# Side-chain swaps in a minibinder against a Legionella sensor kinase

Target, from a Legionella two-component sensor histidine kinase and response regulator: MIIILVEDNPVNQSIMKKILESNVNNVLVKVIGNGEEAVKFFNNKANLHFNLIILDGNLGSKSINGPQVAEAIVKAEIDAPIALWTDDKVMIETMEEVFGRTLPHLDKSPINKTNIINVVKTILDPTTEPTTNRRMTY

Starting binder, 70 residues: MSEEEENEKIIDALWKQINIILEIMLELAQLYNLAKKNGNEKGMKIFEKLFEMAEKKDEEADKIIEKLQQ

This is the structural model for those sequences.
Amino acid sequence: MIIILVEDNPVNQSIMKKILESNVNNVLVKVIGNGEEAVKFFNNKANLHFNLIILDGNLGSKSINGPQVAEAIVKAEIDAPIALWTDDKVMIETMEEVFGRTLPHLDKSPINKTNIINVVKTILDPTTEPTTNRRMTY
Amino acid sequence: MSEEEENEKIIDALWKQINIILEIMLELAQLYNLAKKNGNEKGMKIFEKLFEMAEKKDEEADKIIEKLQQ
Repeated sequence: MIIILVEDNPVNQSIMKKILESNVNNVLVKVIGNGEEAVKFFNNKANLHFNLIILDGNLGSKSINGPQVAEAIVKAEIDAPIALWTDDKVMIETMEEVFGRTLPHLDKSPINKTNIINVVKTILDPTTEPTTNRRMTY
Repeated sequence: MSEEEENEKIIDALWKQINIILEIMLELAQLYNLAKKNGNEKGMKIFEKLFEMAEKKDEEADKIIEKLQQ
């Protein structure tokens, strides 16, 4: 299974990749470190072989951040599940408006390993029913 | 004890070391993000450097495991 991580911060890139690849079976994390490359990636139909997108709000750009990447994903008609990895409530609301639905959120302040593992496992294996009532979009 | 059994014990010990290193990396990432939120540039640099040192040790352990499994 392939997870696309859109995150500009090298520490956050590395720790999320390590958490997921060490704790979720058969997962490879592909990191995209800026919004411009993420838009380019999602606009290329040869790149449509992935199972989950983890999307940050702030990508350190004046023009292409999480909301603009979300617009590219919607425009490309990508059906993959999406999880948001940001603490910025305004960014969360903006991206959910772009996608037209609520999405799973992952903790970043502080980074919560157990939350990340449980949310991602639930998304990738929909037959696993956690005690939470959160619904997956895919 | 055979070489295979000895290698399996070494690999098990390295996996335990990797789990400890990952917990250290997580704590350093949390401290890094807290320093960043607070505008503490000196703290950011210190925790990022310590994170990178732990990451290097993790990579070294992975390479030893891979070599022993060949």

The site centred on the target helix bearing Val11, Asn12, Ser14, Ile15 and Lys18, and extended to Asn9, Pro110, Ile111 and Lys113. The binder covered it with two helices. All structures and binding effects came from computation, and none was measured. Each design was built from and compared with the reference, the best binder up to that point.

## 1. Binder positions 26 and 29

The swaps p.Leu26Met and p.Ala29Leu altered the first helix, where Leu26 lay against target Ile15, Ile111 and Lys113, and Ala29 against Ile15. The pair was expected to hurt binding greatly. No reliable pose emerged. Leucine may have been too bulky for the alanine's space, although neither swap was tested alone.

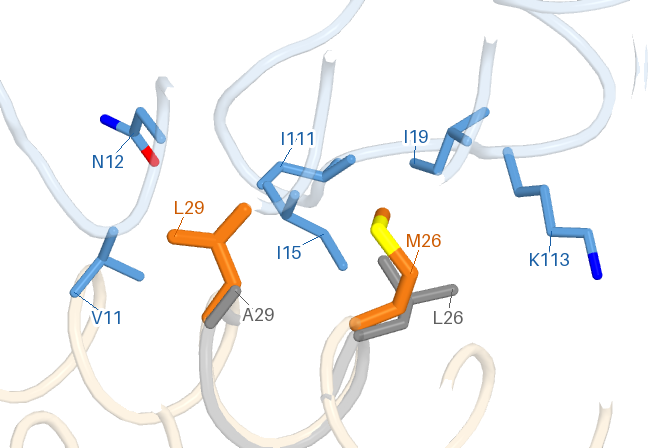
p.Leu26Met and p.Ala29Leu overlaid on the earlier pose near Ile15, Ile111 and Lys113, with old side chains gray, new ones orange and target residues blue. Throughout, dashed lines are the polar contacts of just the one model drawn; the text follows the consensus of the predictions, so the two can differ.

## 2. Binder position 62

In the second helix, p.Asp62Phe removed a salt bridge to target Lys18. This was expected to hurt. The phenylalanine only grazed the lysine, apparently offering too little to replace the charge pair.

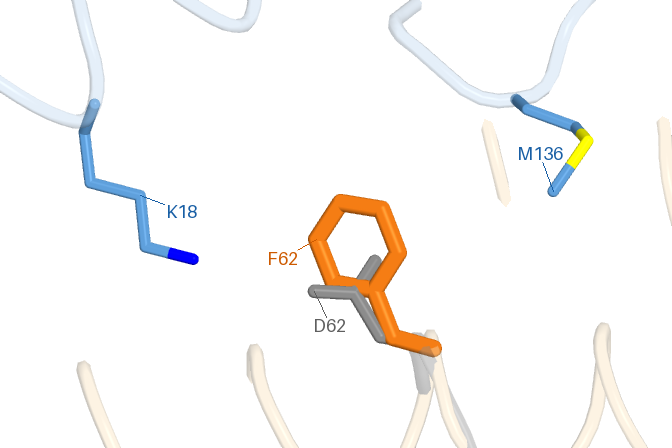
p.Asp62Phe near target Lys18 and Met136, with the old binder overlaid on the new pose.

## 3. Binder positions 48 and 64

This design combined p.Glu48Lys and p.Ile64Glu in the second helix. Glu48 had rested on target Val11, while Ile64 had no lasting target contact. The swaps were expected to help, and both entered the reference. Lys48 merely brushed target Pro10 and Val11, Glu64 stayed clear, and the hydrogen bond to target Asn9 passed from binder Tyr32 to Asn33. These contacts did not explain the gain.

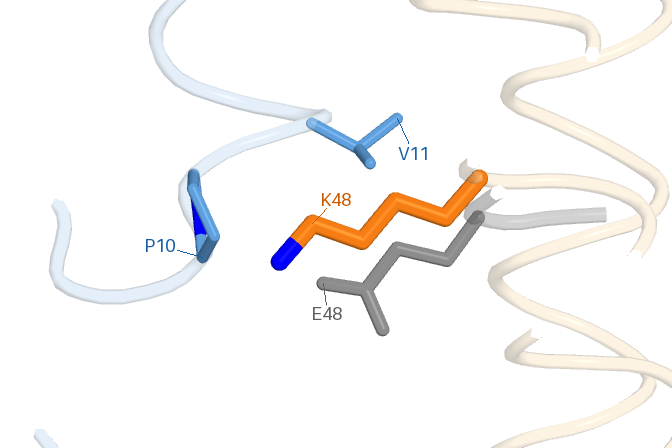
p.Glu48Lys beside target Pro10 and Val11.

## 4. Binder position 30

The swap p.Gln30Asn shortened a first-helix residue that lay against target Pro110 and Ile111 and hydrogen-bonded to the Ile111 backbone. It was expected to help and was carried forward. Asn30 kept all those contacts, while binder Asn33 lost its bond to target Asn9. The shorter amide may have reached the loop with less flexibility to give up, but the contacts showed no clear cause.

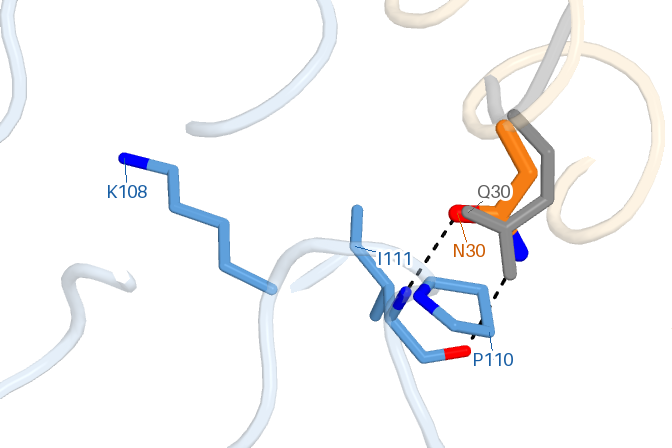
p.Gln30Asn beside target Lys108, Pro110 and Ile111.

## 5. Binder positions 27 and 55

Here p.Glu27Ala changed a residue without a steady target partner, and p.Glu55Met removed a second-helix hydrogen bond to target Ser14. Little difference was expected, so the reference stood. Ala27 made no contact and Met55 scarcely reached Ser14, suggesting that the bond was dispensable.

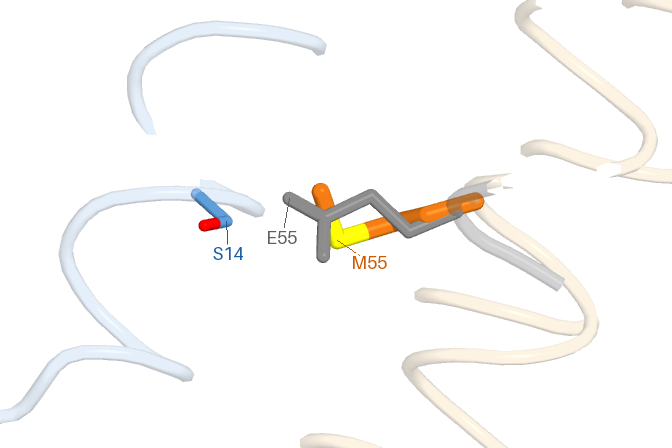
p.Glu55Met beside target Ser14.

## 6. Binder positions 17 and 55

The swap p.Glu55Met, at the partner of target Ser14, was next paired with p.Gln17Ile, at a noncontacting first-helix position. Predicted binding stayed about level, and neither was kept. Ile17 remained off the target and Met55 again only skimmed Ser14, supporting the same inference.

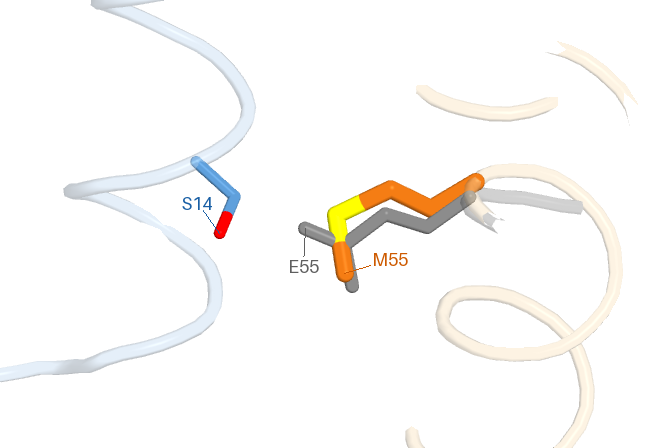
p.Glu55Met and target Ser14 in this design.

## 7. Binder position 15

The swap p.Trp15Phe reduced a first-helix aromatic that had no regular target contact. It was expected neither to help nor to hurt, and was set aside. Phe15 also stayed away from the target, which probably explained the indifference.

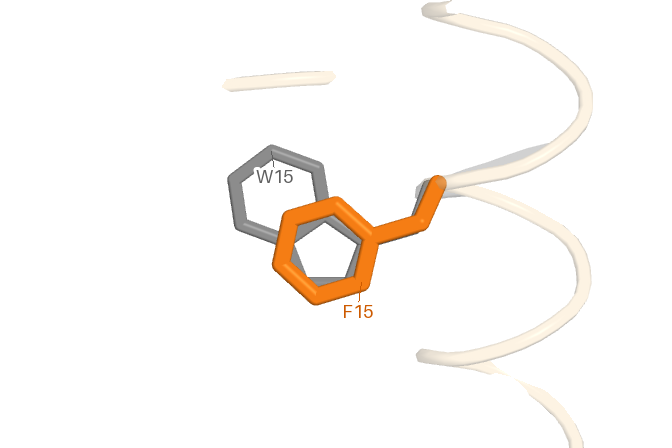
p.Trp15Phe, with no target residue close enough to draw.

## 8. Binder positions 29 and 51

This design carried p.Ala29Pro and p.Phe51Ile. Ala29 had touched target Ile15, and Phe51, in the second helix, had covered Val11, Ser14 and Ile15. The combination was expected to hurt severely. The binder had no dependable placement. Proline could have distorted the first helix, and isoleucine could have left the hydrophobic patch underfilled.

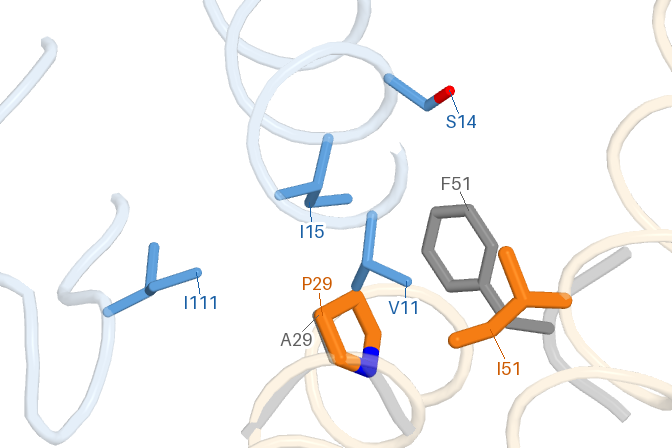
p.Ala29Pro and p.Phe51Ile near target Val11, Ser14 and Ile15.

## 9. Binder positions 19, 23 and 58

The swaps were p.Asn19Asp, p.Glu23Asp and p.Asp58Tyr. Asn19 had no steady partner, Glu23 formed a salt bridge with target Lys113, and Asp58 lay against target Lys18 and paired with its charge. Together they were expected to help, and this design became the reference.

Asp19 stayed clear and Asp23 kept its bridge. Tyr58 lay along Lys18 and hydrogen-bonded to target Ser22. Binder Glu55 gained a bridge to Lys18 as Asp62 lost one, while binder Leu22 and Met25 gained packing on target Ile19 and Lys18, respectively. Covering the lysine's hydrocarbon stem while still pairing its charge may have helped, but no swap was isolated.

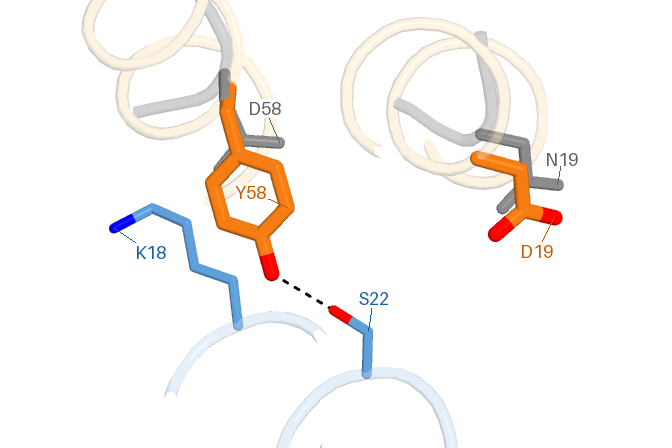
p.Asp58Tyr and p.Asn19Asp, with target Lys18 and Ser22.

## 10. Binder position 51

The swap p.Phe51Asp replaced the ring covering target Val11, Ser14 and Ile15. On its own, it was expected to hurt. Asp51 retained only a faint contact with Val11. A small, charged side chain probably suited this largely nonpolar patch poorly, and a regained bond from binder Asn33 to target Asn9 did not compensate.

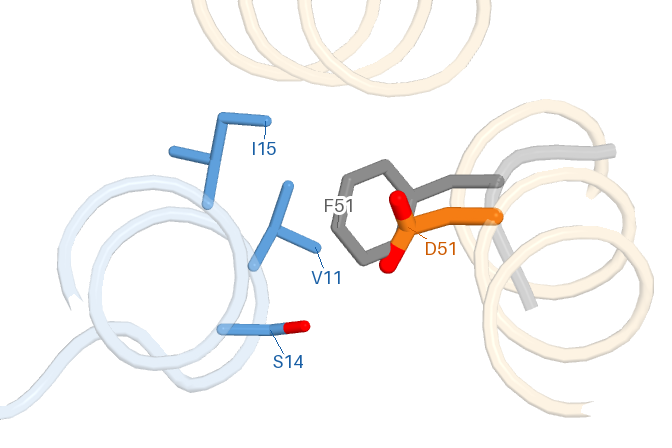
p.Phe51Asp beside target Val11, Ser14 and Ile15.

## 11. Binder positions 30, 32 and 36

The first helix received p.Asn30Pro, p.Tyr32Phe and p.Lys36Leu. Asn30 had engaged target Pro110 and Ile111, Tyr32 had rested on Val11, and Lys36 had grazed Asn9. The set was expected to hurt. Phe32 still met Val11, but Pro30 and Leu36 held no target contact. Binder Ala29 left target Ile15, and the Glu55 bridge and Tyr58 hydrogen bond disappeared, despite some new contacts elsewhere. Proline may have disturbed the helix as well as releasing the loop.

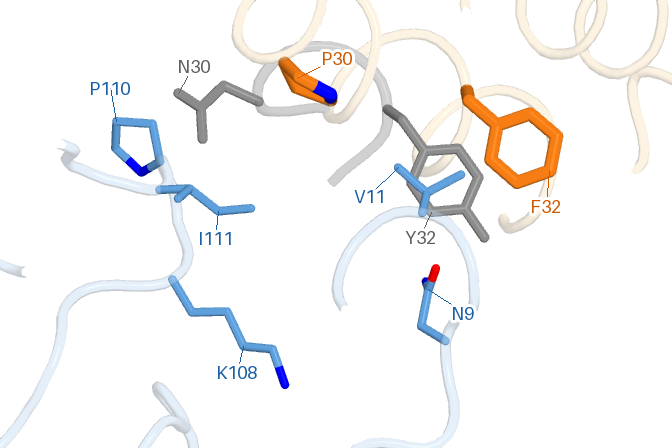
p.Asn30Pro and p.Tyr32Phe near target Val11, Pro110 and Ile111.

## 12. Binder positions 25, 51 and 58

This design introduced p.Met25Ala, p.Phe51Tyr and p.Tyr58Arg. Met25 and Tyr58 had flanked target Lys18, Tyr58 also bonding to Ser22, while Phe51 covered Val11, Ser14 and Ile15. These swaps were expected to hurt. Tyr51 preserved the packing and added hydrogen bonds to Ser14 and the Ile15 backbone. However, Ala25 lost Lys18, Arg58 brought a positive charge close to it, and binder Glu59 lost a salt bridge to it. Repulsion and reduced cover at the lysine were plausible causes.

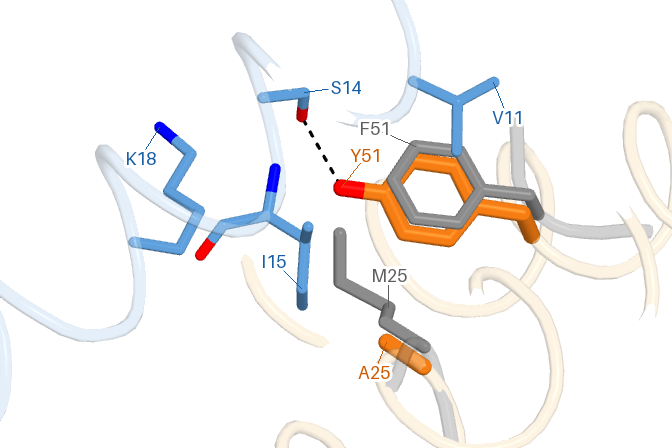
p.Phe51Tyr and p.Met25Ala near target Val11, Ser14, Ile15 and Lys18.

## 13. Binder positions 22, 30 and 55

The swaps p.Leu22Gln, p.Asn30Val and p.Glu55Asp affected residues touching, respectively, target Lys18 and Ile19, Pro110 and Ile111, and Ser14 and Lys18. Their expected net effect was negligible, and none was retained. Gln22 stayed on Ile19 and hydrogen-bonded to target Ser22, Asn23, Lys113 and the Lys18 backbone. Asp55 kept both polar contacts, Val30 touched only Pro110, and binder Tyr58 lost its bond to Ser22. Gains and losses may have cancelled.

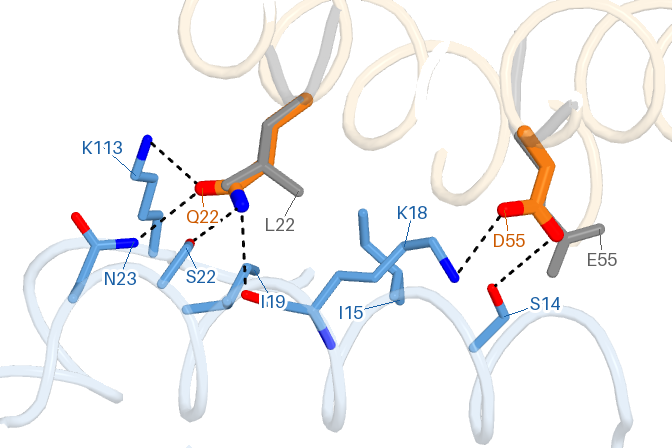
p.Leu22Gln and p.Glu55Asp near target Ser14, Lys18, Ile19, Ser22, Asn23 and Lys113.

## 14. Binder positions 22, 29 and 51

Here p.Leu22Gln, p.Ala29Gln and p.Phe51Asp made nonpolar residues polar. Leu22 had lain on target Lys18 and Ile19, Ala29 on Ile15, and Phe51 on Val11, Ser14 and Ile15. They were expected to hurt substantially. No credible pose was found. Asp51 alone had been less damaging and Gln22 had appeared in a neutral design, so crowding by Gln29 was a possible further cause.

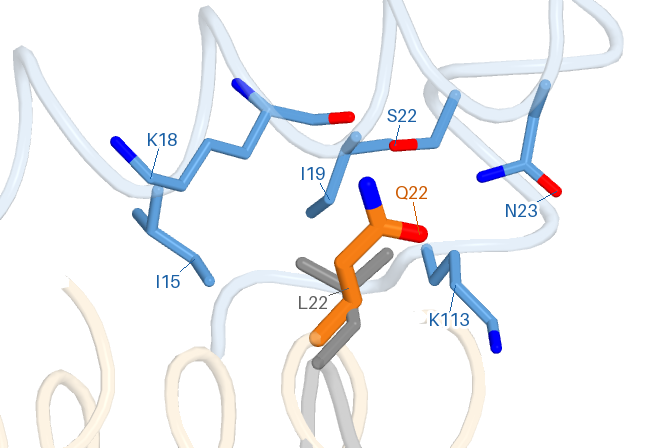
p.Leu22Gln overlaid on the earlier pose near target Lys18, Ile19 and Ser22.

## 15. Binder positions 33, 36 and 51

This design combined p.Asn33Glu, p.Lys36Arg and p.Phe51Leu. Asn33 had hydrogen-bonded to target Asn12, Lys36 had brushed Asn9, and Phe51 had spanned Val11, Ser14 and Ile15. The changes were expected to hurt heavily. Glu33 and Arg36 found no steady partner, Leu51 reached only Val11, and binder Leu22 left target Ile19. Losing the Asn12 bond together with cover over Ile15 probably contributed.

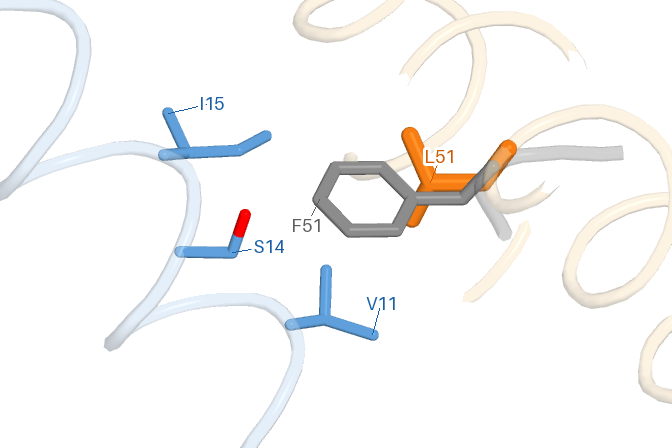
p.Phe51Leu beside target Val11, Ser14 and Ile15.

## 16. Binder position 26

The swap p.Leu26Trp enlarged the residue lying among target Ile15, Ile111 and Lys113. It was expected to hurt. Trp26 kept the latter two contacts and hydrogen-bonded to the Ile111 backbone, but lost Ile15. The broad ring apparently fitted this space less well than leucine.

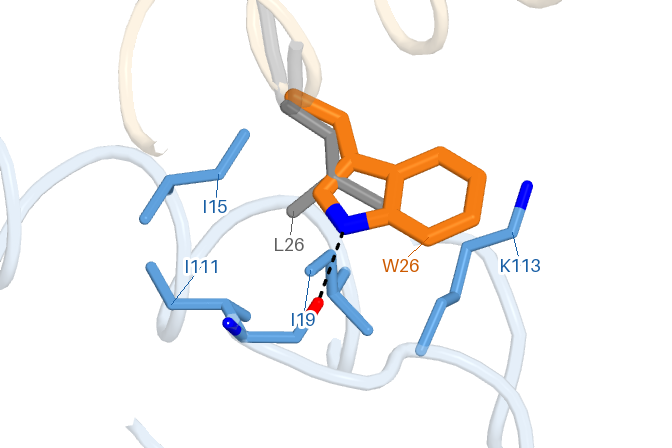
p.Leu26Trp among target Ile15, Ile19, Ile111 and Lys113.

## 17. Binder positions 32 and 47

The swaps p.Tyr32His and p.Phe47His replaced a ring resting on target Val11 and a second-helix ring with no lasting target contact. No appreciable change was expected, and the reference remained. His32 kept Val11 and bonded to target Asn9, binder Lys48 settled against Val11, and His47 stayed clear. This edge of the site seemed to accept a more polar ring.

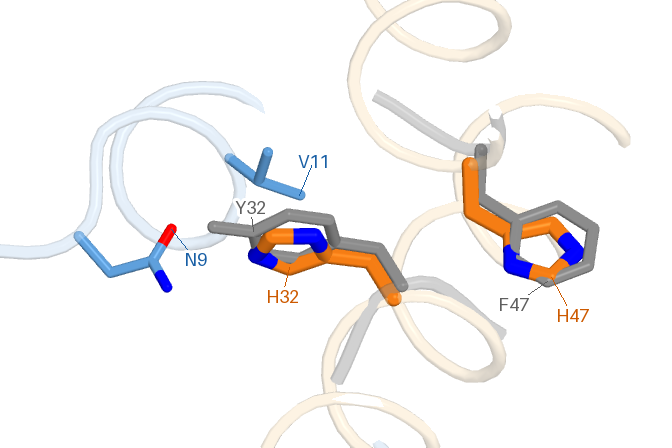
p.Tyr32His and p.Phe47His, with target Asn9 and Val11.

## 18. Binder positions 55, 58 and 63

The second helix received p.Glu55Ala, p.Tyr58Asp and p.Lys63Ala. Glu55 had bonded to target Ser14 and Lys18, Tyr58 had contacted Lys18 and Ser22, and Lys63 had no steady partner. This combination was expected to hurt. Neither alanine engaged the target. Binder Asp58 and Asp62 bridged to Lys18, but Glu59 and Met25 let go of it, and Leu22 left target Ile19. Charge pairing apparently could not replace the lost packing.

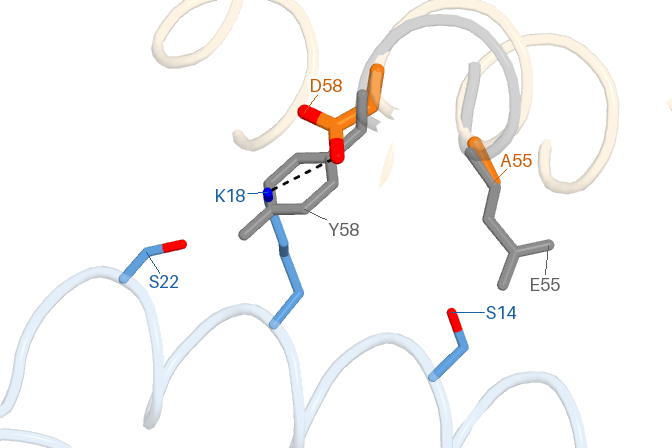
p.Tyr58Asp and p.Glu55Ala near target Ser14, Lys18 and Ser22.

## What the target wants from a binder

Design 9 was the best overall, with a confidently modelled interface and far better predicted binding than the start. It carried p.Asn19Asp, p.Glu23Asp, p.Gln30Asn, p.Glu48Lys, p.Asp58Tyr and p.Ile64Glu.

Final binder: MSEEEENEKIIDALWKQIDIILDIMLELANLYNLAKKNGNEKGMKIFKKLFEMAEKKYEEADKEIEKLQQ

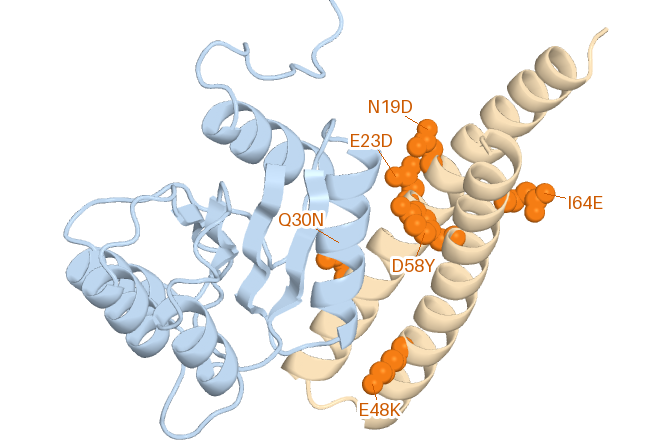
The final complex, with the target pale blue, the binder pale orange and side chains that differ from the start as orange spheres.

The predictions favored close nonpolar cover of target Val11 and Ile15, supplied by binder Phe51, Leu26 and Ala29. Every design that altered one of these fared worse, although position 29 was never changed alone. Around this core, they favored Asn30 against the target's Pro110–Ile111 loop, and the best design retained Asn33 bonded to target Asn12 and an acid at binder position 23 facing target Lys113. Target Lys18 appeared to suit both packing, from binder Leu22, Met25 and Tyr58, and nearby acids, here Glu55 and Glu59.

The predictions argued against a small charged residue at binder position 51 and tryptophan at 26. Less certainly, because the swaps were combined, they disfavored larger residues at 29, proline in the contacting helix and positive charge beside target Lys18. Extra hydrogen bonds did not reliably help when packing was lost.